Tuning a nanobody against a DUF1993 domain-containing protein from Halieaceae

The target was a DUF1993 domain-containing protein from Halieaceae, or possibly one domain of it: MSLSFYDATVKPLIATIKNLQRVMKVGQRHITEQSLDEQALLNAQLFHDMFDLRTQIFAVQMLAGHQGALRIAGISPTATGAIESFADVDATLVTLLDDLKRIDAEAYEHRMNEPVQCDLPIGSAHFNTALEHMQQWVMPHTFFHVTTAYNILRHKGVPLGKSDFLGMVNMRLEK

The starting binder was this nanobody: QVQLVESGGGLVQPGRSLRLSCAASGYTISLAVMAWYRQAPGKQRELVASILDPLITHYADSVKGRFTISRDNGKNTVYLQMNSLKPEDTAVYYCNVRTRNYWGQGTQVTVSS

Co-folded model of the target and the binder:
């Protein structure tokens, strides 16, 4: 049995976004428990020319959903609002996850070898196949922004570790 | 105070082009998700295009290949280049800071012969 296009691309994205959702809930709980300024975390940046936390969440939505798997599947994204709270972060991620779960894996498989064109401000980007587009473009970009969101929270003192980032993994430990 | 001021709308014939501008003040657009929406009479507002950075853009299916979103960070301005305009592109076009729900007052685009 070969690995399906869905299992190679959409499933890893769903897993990573669920892990991001968990990470953001740890952040939300930390704010409540420590009586912190929620806007200070949402506006936090690792460096002055990098996106703040709320914008990292939108980047994940735009890359994984709008430009990525939903576009290839031909599914219109469900609209989401601005991010003015950690509750809005959760609503955005829940909506993205629900949209991704609407993808029909069999119909998605039929699109694996179709070429993809992305119109960018700097020109048109062309990928020979949707598989290449997802694996070389969409997934690494999504992981970049997910990791950046984690690092912003960790830098601001949220008690996160790699286990929060990885979530459940299929691993058997032998002594 | 955040202000977004759209300009460049007007009446044009089908097949022609317009360039919309959105000048922002009180907010730095280079670190935000900027978007253009449009609303035709009696219809719901719909997303036309959004830009996070030069590598991350999104377009509605109805405008792909015809419209291009861009920005000039030095002028703190977002643009929508609209080519091959069709009567169904007739709407009020709004500039929006997606990340913070800031809206301009809109500019009318009318495409008719």

Every structure and binding outcome here was computed, and nothing was measured. Residues are numbered sequentially along each chain, without an antibody numbering scheme.

The site was a largely hydrophobic helical surface bordered by loops. In the starting model, the binder's CDR2 laid Leu52 and Ile56 across target Phe51, Ala59, Met62 and Leu63, while CDR1 reached target Asp49 and Met62. CDR3 sat between target Phe58 and a more polar edge that included Arg54, Thr80 and Glu84. Each round altered the best design so far, called the working design, and was judged against it.

Round 1 changed Thr99 to Trp and Arg100 to Ser in CDR3, for a large predicted loss. Thr99 had rested against target Arg54, Thr55 and Phe58, and Arg100 had formed a salt bridge with target Glu84. The variant could not be placed reliably on the target, so its contacts are unknown. An oversized indole, the missing charge or both could have been responsible.

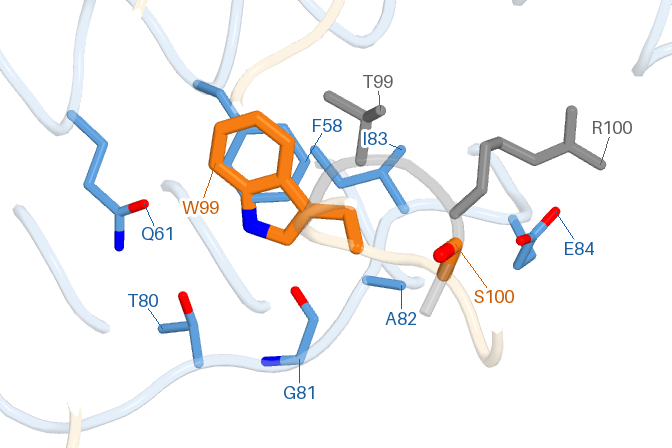
Thr99 to Trp and Arg100 to Ser, laid onto the earlier pose, with old side chains gray, new ones orange and target residues, including Phe58 and Glu84, blue. Dashes in these pictures mark polar contacts in a single prediction; only those that persist from model to model count as bonds in the text.

Round 2 combined Val33 to Leu in CDR1 with His58 to Tyr in CDR2, and was predicted to improve binding. Valine had touched only target Met62, whereas the longer leucine also reached Phe58. Tyr58 lay against target His66 as the histidine had. Elsewhere, binder Leu31 picked up target Phe51 and binder Arg100 lost its salt bridge. Fuller coverage of the hydrophobic patch is a plausible reason, though neither substitution was tested alone. Both entered the working design.

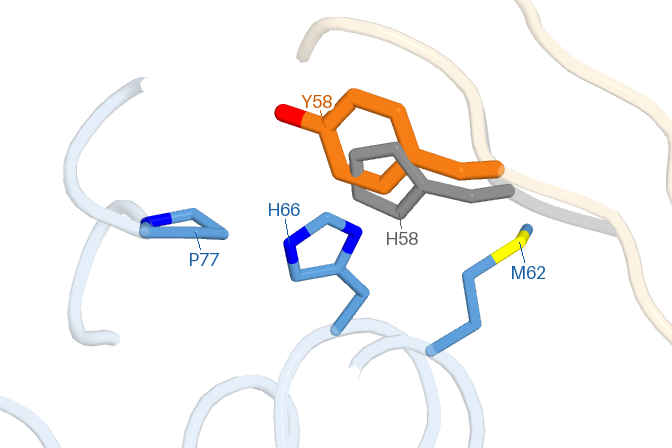
His58 to Tyr, with target Met62, His66 and Pro77.

In round 3, Leu31 to Lys in CDR1 and Thr99 to Pro gave a predicted loss. Lys31 kept leucine's contacts with target Asp49 and Phe51 but formed no salt bridge with the aspartate. Pro99 stayed on target Phe58 and exchanged Thr55 for Arg54. The cost may have come from an unpaired charge or from proline restricting the loop, and the pair was dropped.

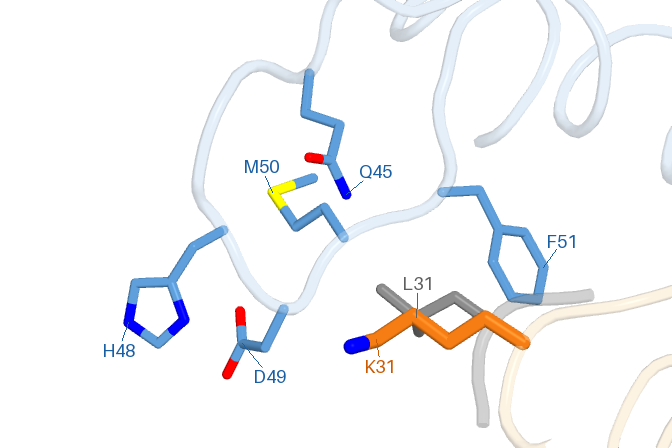
Leu31 to Lys, with target residues including Asp49 and Phe51.

Arg98 to Ile and Arg100 to Gly, both in CDR3, were predicted to impair binding in round 4. Arg98 had touched target Phe58 and hydrogen-bonded to Thr80, while isoleucine offered only nonpolar contact with target Thr55 and Phe58. Gly100 lost arginine's contact with target Arg54 and made a backbone hydrogen bond to target Asp52. The binder also shifted, taking its Leu31 off target Asp49 and Phe51, which may have outweighed the new contacts. Neither substitution was kept.

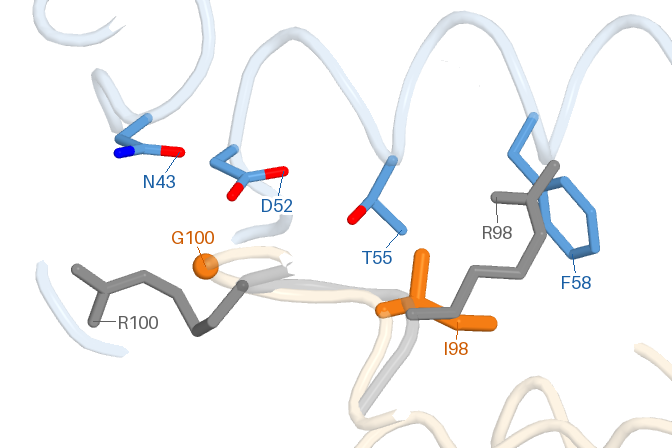
Arg98 to Ile and Arg100 to Gly near target Asp52, Thr55 and Phe58, with the old binder laid onto the new pose.

Round 5 paired Leu55 to Glu in CDR2 with Thr99 to Ala, and predicted binding was essentially unchanged. Glu55 preserved both the contact with target Trp137 and the backbone hydrogen bond to target Gln67. Ala99 remained on target Phe58, traded Thr55 for Arg54 and bonded backbone to backbone with target Ile83. Either both substitutions were tolerated or their effects cancelled. The working design stayed as it was.

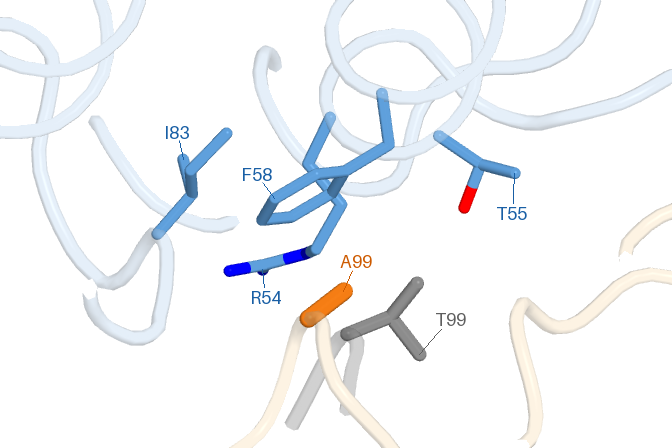
Thr99 to Ala, with target Arg54, Thr55, Phe58 and Ile83.

Round 6 changed Asp53 to Gly in CDR2 and brought a predicted gain. The aspartate had only grazed target Phe51, and glycine merely brushed Phe51 and Pro121. The clearer changes were nearby: binder Leu55 reached target Ile122 while losing its backbone bond to Gln67, and binder Ile56 reached target Ala59. Removing a charge beside nonpolar residues, or freeing the backbone, probably let the loop settle better. Gly53 was carried forward.

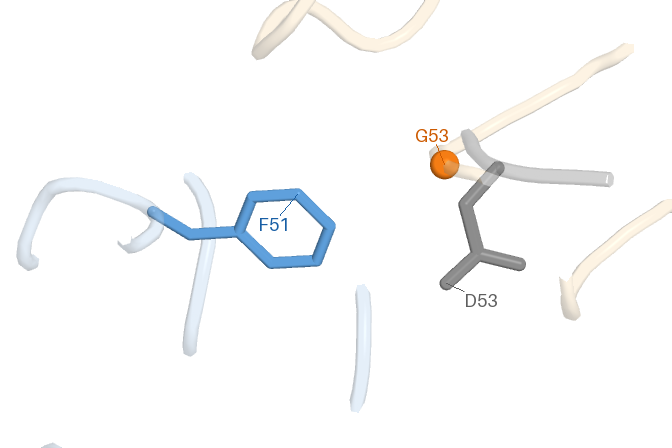
Asp53 to Gly, beside target Phe51.

With Arg98 to Asn in round 7, the binder was predicted to bind more tightly. Arginine's hydrogen bonds to target Thr80 disappeared, and asparagine lay against target Phe58. Binder Thr99 moved from target Thr55 and Phe58 to hydrogen-bond with the backbone of Gly81, while binder Leu52 gained contact with target Phe58. The shorter side chain seems to have helped by letting other residues find better partners, even at the price of its own hydrogen bonds. Asn98 joined the working design.

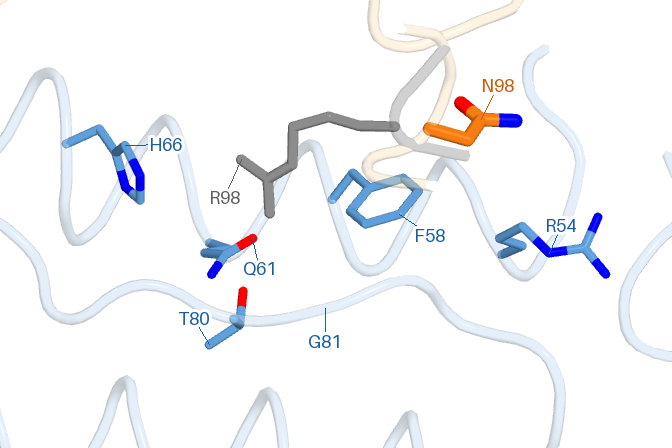
Arg98 to Asn, with target residues including Phe58, Thr80 and Gly81.

Round 8, Thr57 to Phe in CDR2, produced a large predicted loss. Thr57 had touched target Pro121 and hydrogen-bonded to the backbone of Asp119, with its own backbone bonded to target Gln67. Phenylalanine spread over target Asp119, Leu120 and Pro121 but made neither bond. The pose moved, and binder Leu31, Leu33 and Leu52 each lost hydrophobic contact. Extra surface apparently could not replace a well-placed hydroxyl, so threonine stayed.

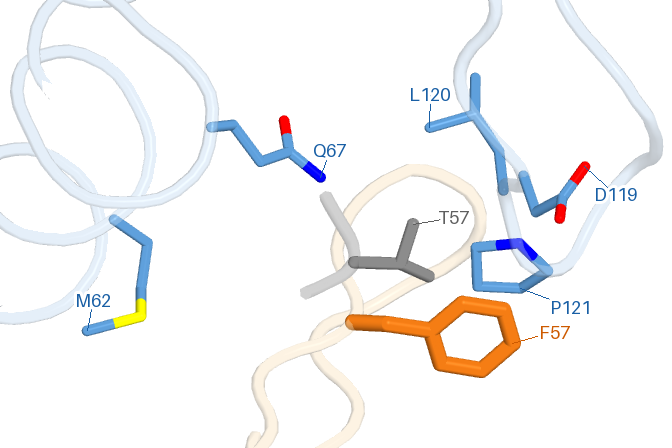
Thr57 to Phe, with target residues including Gln67, Asp119, Leu120 and Pro121.

In round 9, Leu31 to Tyr was predicted to impair binding severely. Tyrosine touched target Asp49 and Phe51 just as leucine had, so the contacts do not explain the result. A rigid ring with a polar tip may simply have fitted this spot less well, and Leu31 was retained.

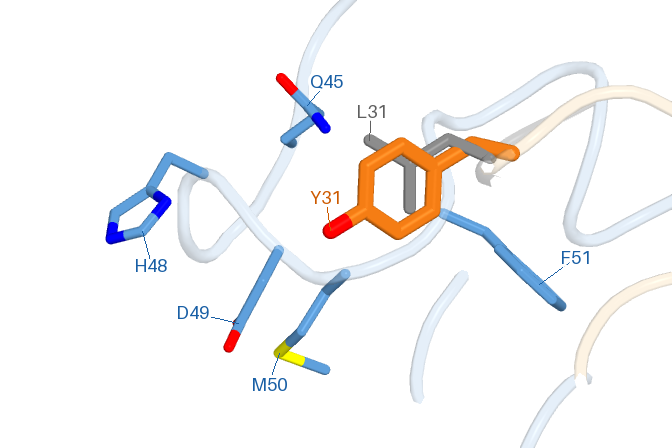
Leu31 to Tyr, with target residues including His48, Asp49 and Phe51.

Round 10 tried Arg100 to Gly alone, and the variant was predicted to bind much more weakly. In the working design, Arg100 had by then regained its salt bridge with target Glu84, whereas glycine found no stable partner. The binder shifted and lost contacts at target Phe51, Ala59 and Met62. This suggests that the arginine, which was kept, helped hold the whole pose, although glycine's flexibility could also have unsettled CDR3.

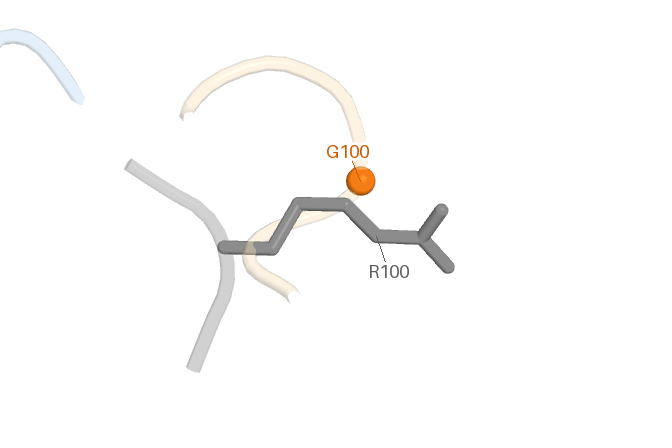
Arg100 to Gly, with the old binder laid onto the new pose and no target residue close enough to draw.

Leu52 to Gly in round 11 caused a large predicted loss. Leucine had sat at the heart of the interface, against target Phe51, Thr55, Phe58, Ala59 and Met62, and glycine only skimmed Phe51. Binder Leu31 and Leu33 lost contacts too, and binder Thr99 gave up its bond to target Gly81. Deleting this side chain probably left a hollow in the hydrophobic core. Leu52 stayed.

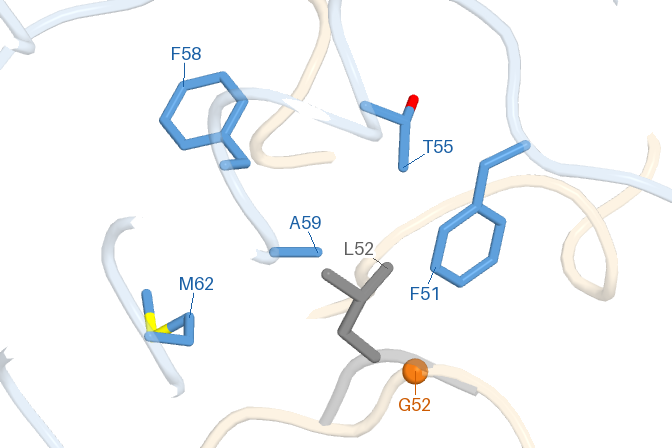
Leu52 to Gly, with target Phe51, Thr55, Phe58, Ala59 and Met62.

Round 12 changed Thr99 to Met, which was predicted to impair binding greatly. Threonine had hydrogen-bonded to the backbone of target Gly81 and Ala82, with a further link from its own backbone to Ala82. Methionine touched target Arg54, Ala82 and Ile83 without those bonds, and binder Leu33 and Leu52 came off target Met62. An exposed stretch of backbone likely suits a short hydroxyl side chain better than a long nonpolar one. The substitution was discarded.

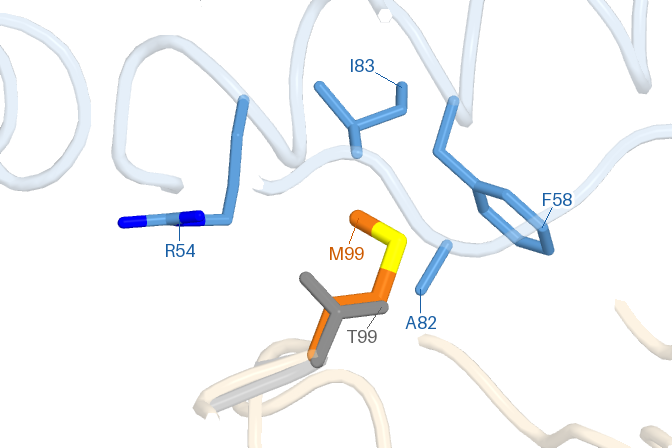
Thr99 to Met near target Arg54, Phe58, Ala82 and Ile83, with the old binder laid onto the new pose.

Round 13 restored a starting residue with Gly53 to Asp, and the predicted loss was large. Aspartate pressed against target Phe51, which glycine had hardly reached. Binder Ile56 exchanged target Ala59 for His141, and binder Thr99 lost its backbone link to target Ala82. As in round 6, the Ala59 contact went with glycine, supporting the idea that this position influences how CDR2 sits. Glycine remained.

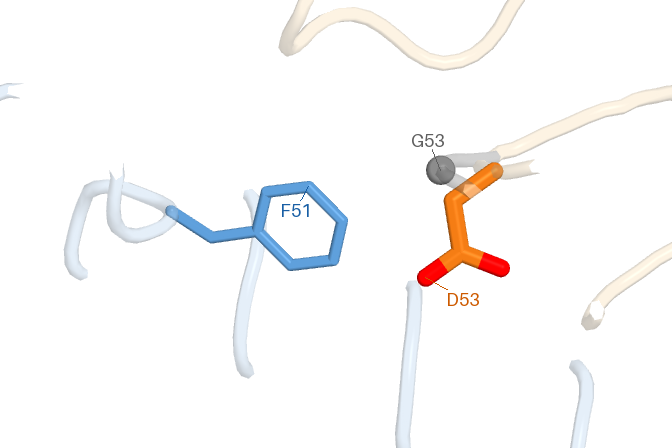
Gly53 to Asp, beside target Phe51.

After Ile56 to Met in round 14, the binder was predicted to bind more weakly. Methionine kept isoleucine's contacts with target Ala59, Met62 and Leu63 and added Phe51. Across the interface, however, binder Thr99 lost hydrogen bonds to the backbone of target Gly81 and Ala82. The longer side chain may have gained local contact at the expense of the fit of CDR3, and it was not adopted.

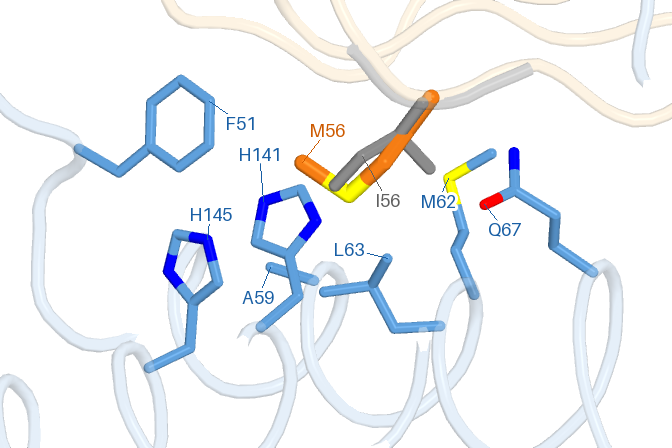
Ile56 to Met, with target residues including Phe51, Ala59, Met62 and Leu63.

Round 15 took Asn98 to Met, for a predicted loss. Asparagine had rested on target Phe58, while methionine made only glancing contact with Phe58 and Ala82. Much of the rearrangement from round 7 was undone: binder Thr99 left target Gly81 for Thr55 and Phe58, and binder Leu52 lost target Phe58. Since arginine and methionine gave similar arrangements, length may have mattered more than charge. Asn98 was kept.

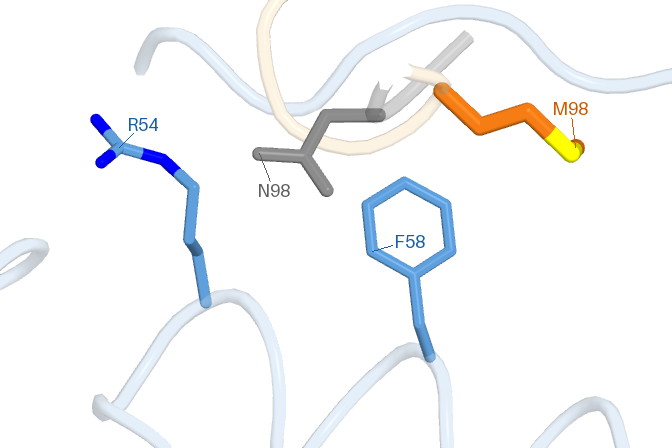
Asn98 to Met, with target Arg54 and Phe58.

In round 16, Thr99 to Tyr was predicted to impair binding sharply. Tyrosine lay against target Phe58 and Gly81 but made none of threonine's hydrogen bonds to the backbone of Gly81 and Ala82. It also carries a hydroxyl, but presumably too far from the main chain to serve the same purpose. The working design retained threonine.

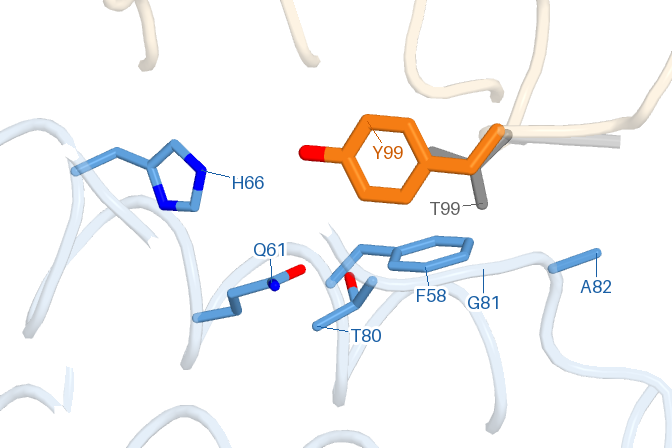
Thr99 to Tyr, with target residues including Phe58, Gly81 and Ala82.

Round 17 changed Leu33 to Phe and gave a large predicted loss. The ring touched target Phe58 and Met62, as leucine had, but binder Leu52 lost its contact with target Met62 while binder Tyr58 gained one. The bulkier residue may have crowded the core, although such modest changes only partly explain the size of the loss. Leucine stayed.

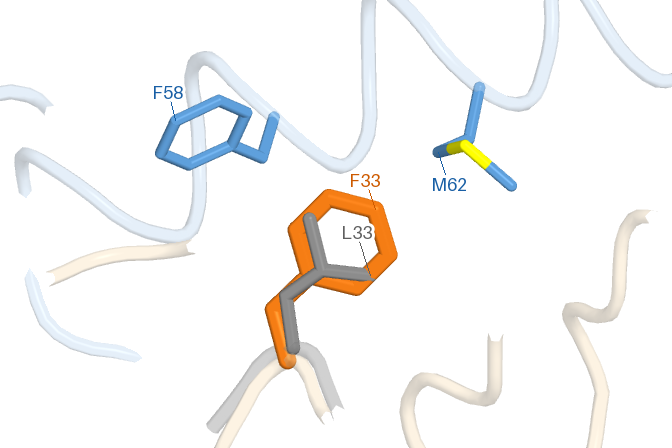
Leu33 to Phe, with target Phe58 and Met62.

The best design overall was the one from round 7, carrying Val33 to Leu, Asp53 to Gly, His58 to Tyr and Arg98 to Asn: QVQLVESGGGLVQPGRSLRLSCAASGYTISLALMAWYRQAPGKQRELVASILGPLITYYADSVKGRFTISRDNGKNTVYLQMNSLKPEDTAVYYCNVNTRNYWGQGTQVTVSS

It was predicted to bind far more tightly than the starting nanobody, and its interface was modelled with confidence.

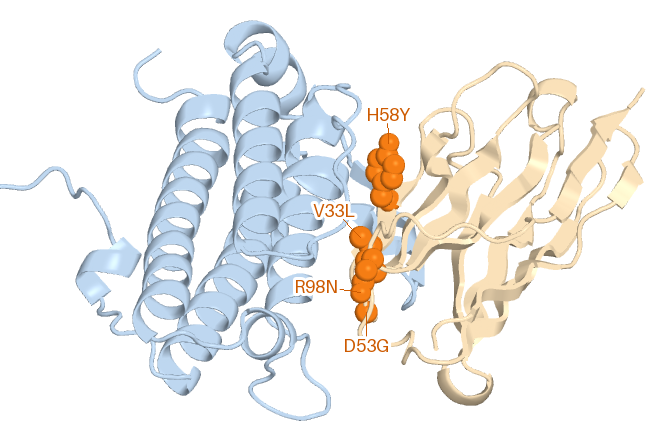
The final complex, with the target pale blue, the binder pale orange and the side chains that differ from the start shown as orange spheres.

Against this target, the predictions favored a core of branched aliphatic side chains. Binder Leu52 was central, with Leu31, Leu33 and Ile56 helping to cover target Phe51, Phe58, Ala59, Met62 and Leu63. Glycine was preferred to aspartate at binder position 53, apparently because it let CDR2 settle onto that patch. Binder Tyr58 lay against target His66 and Pro77, though its contribution was never separated from that of Leu33.

Around the core, the predictions favored compact polar residues and a salt bridge. Binder Thr57 and Thr99 hydrogen-bonded to the target backbone, the former at Asp119 and the latter at Gly81 and Ala82. A short Asn98 on the binder sat beside target Phe58, and binder Arg100 paired with target Glu84.

The modelled results argued against aromatic rings at binder positions 31, 33, 57 and 99, methionine at 56, 98 and 99, and glycine at 52 or 100. Larger side chains often kept or added local contacts while disturbing others, so a substitution here was best judged by what it did to the whole interface.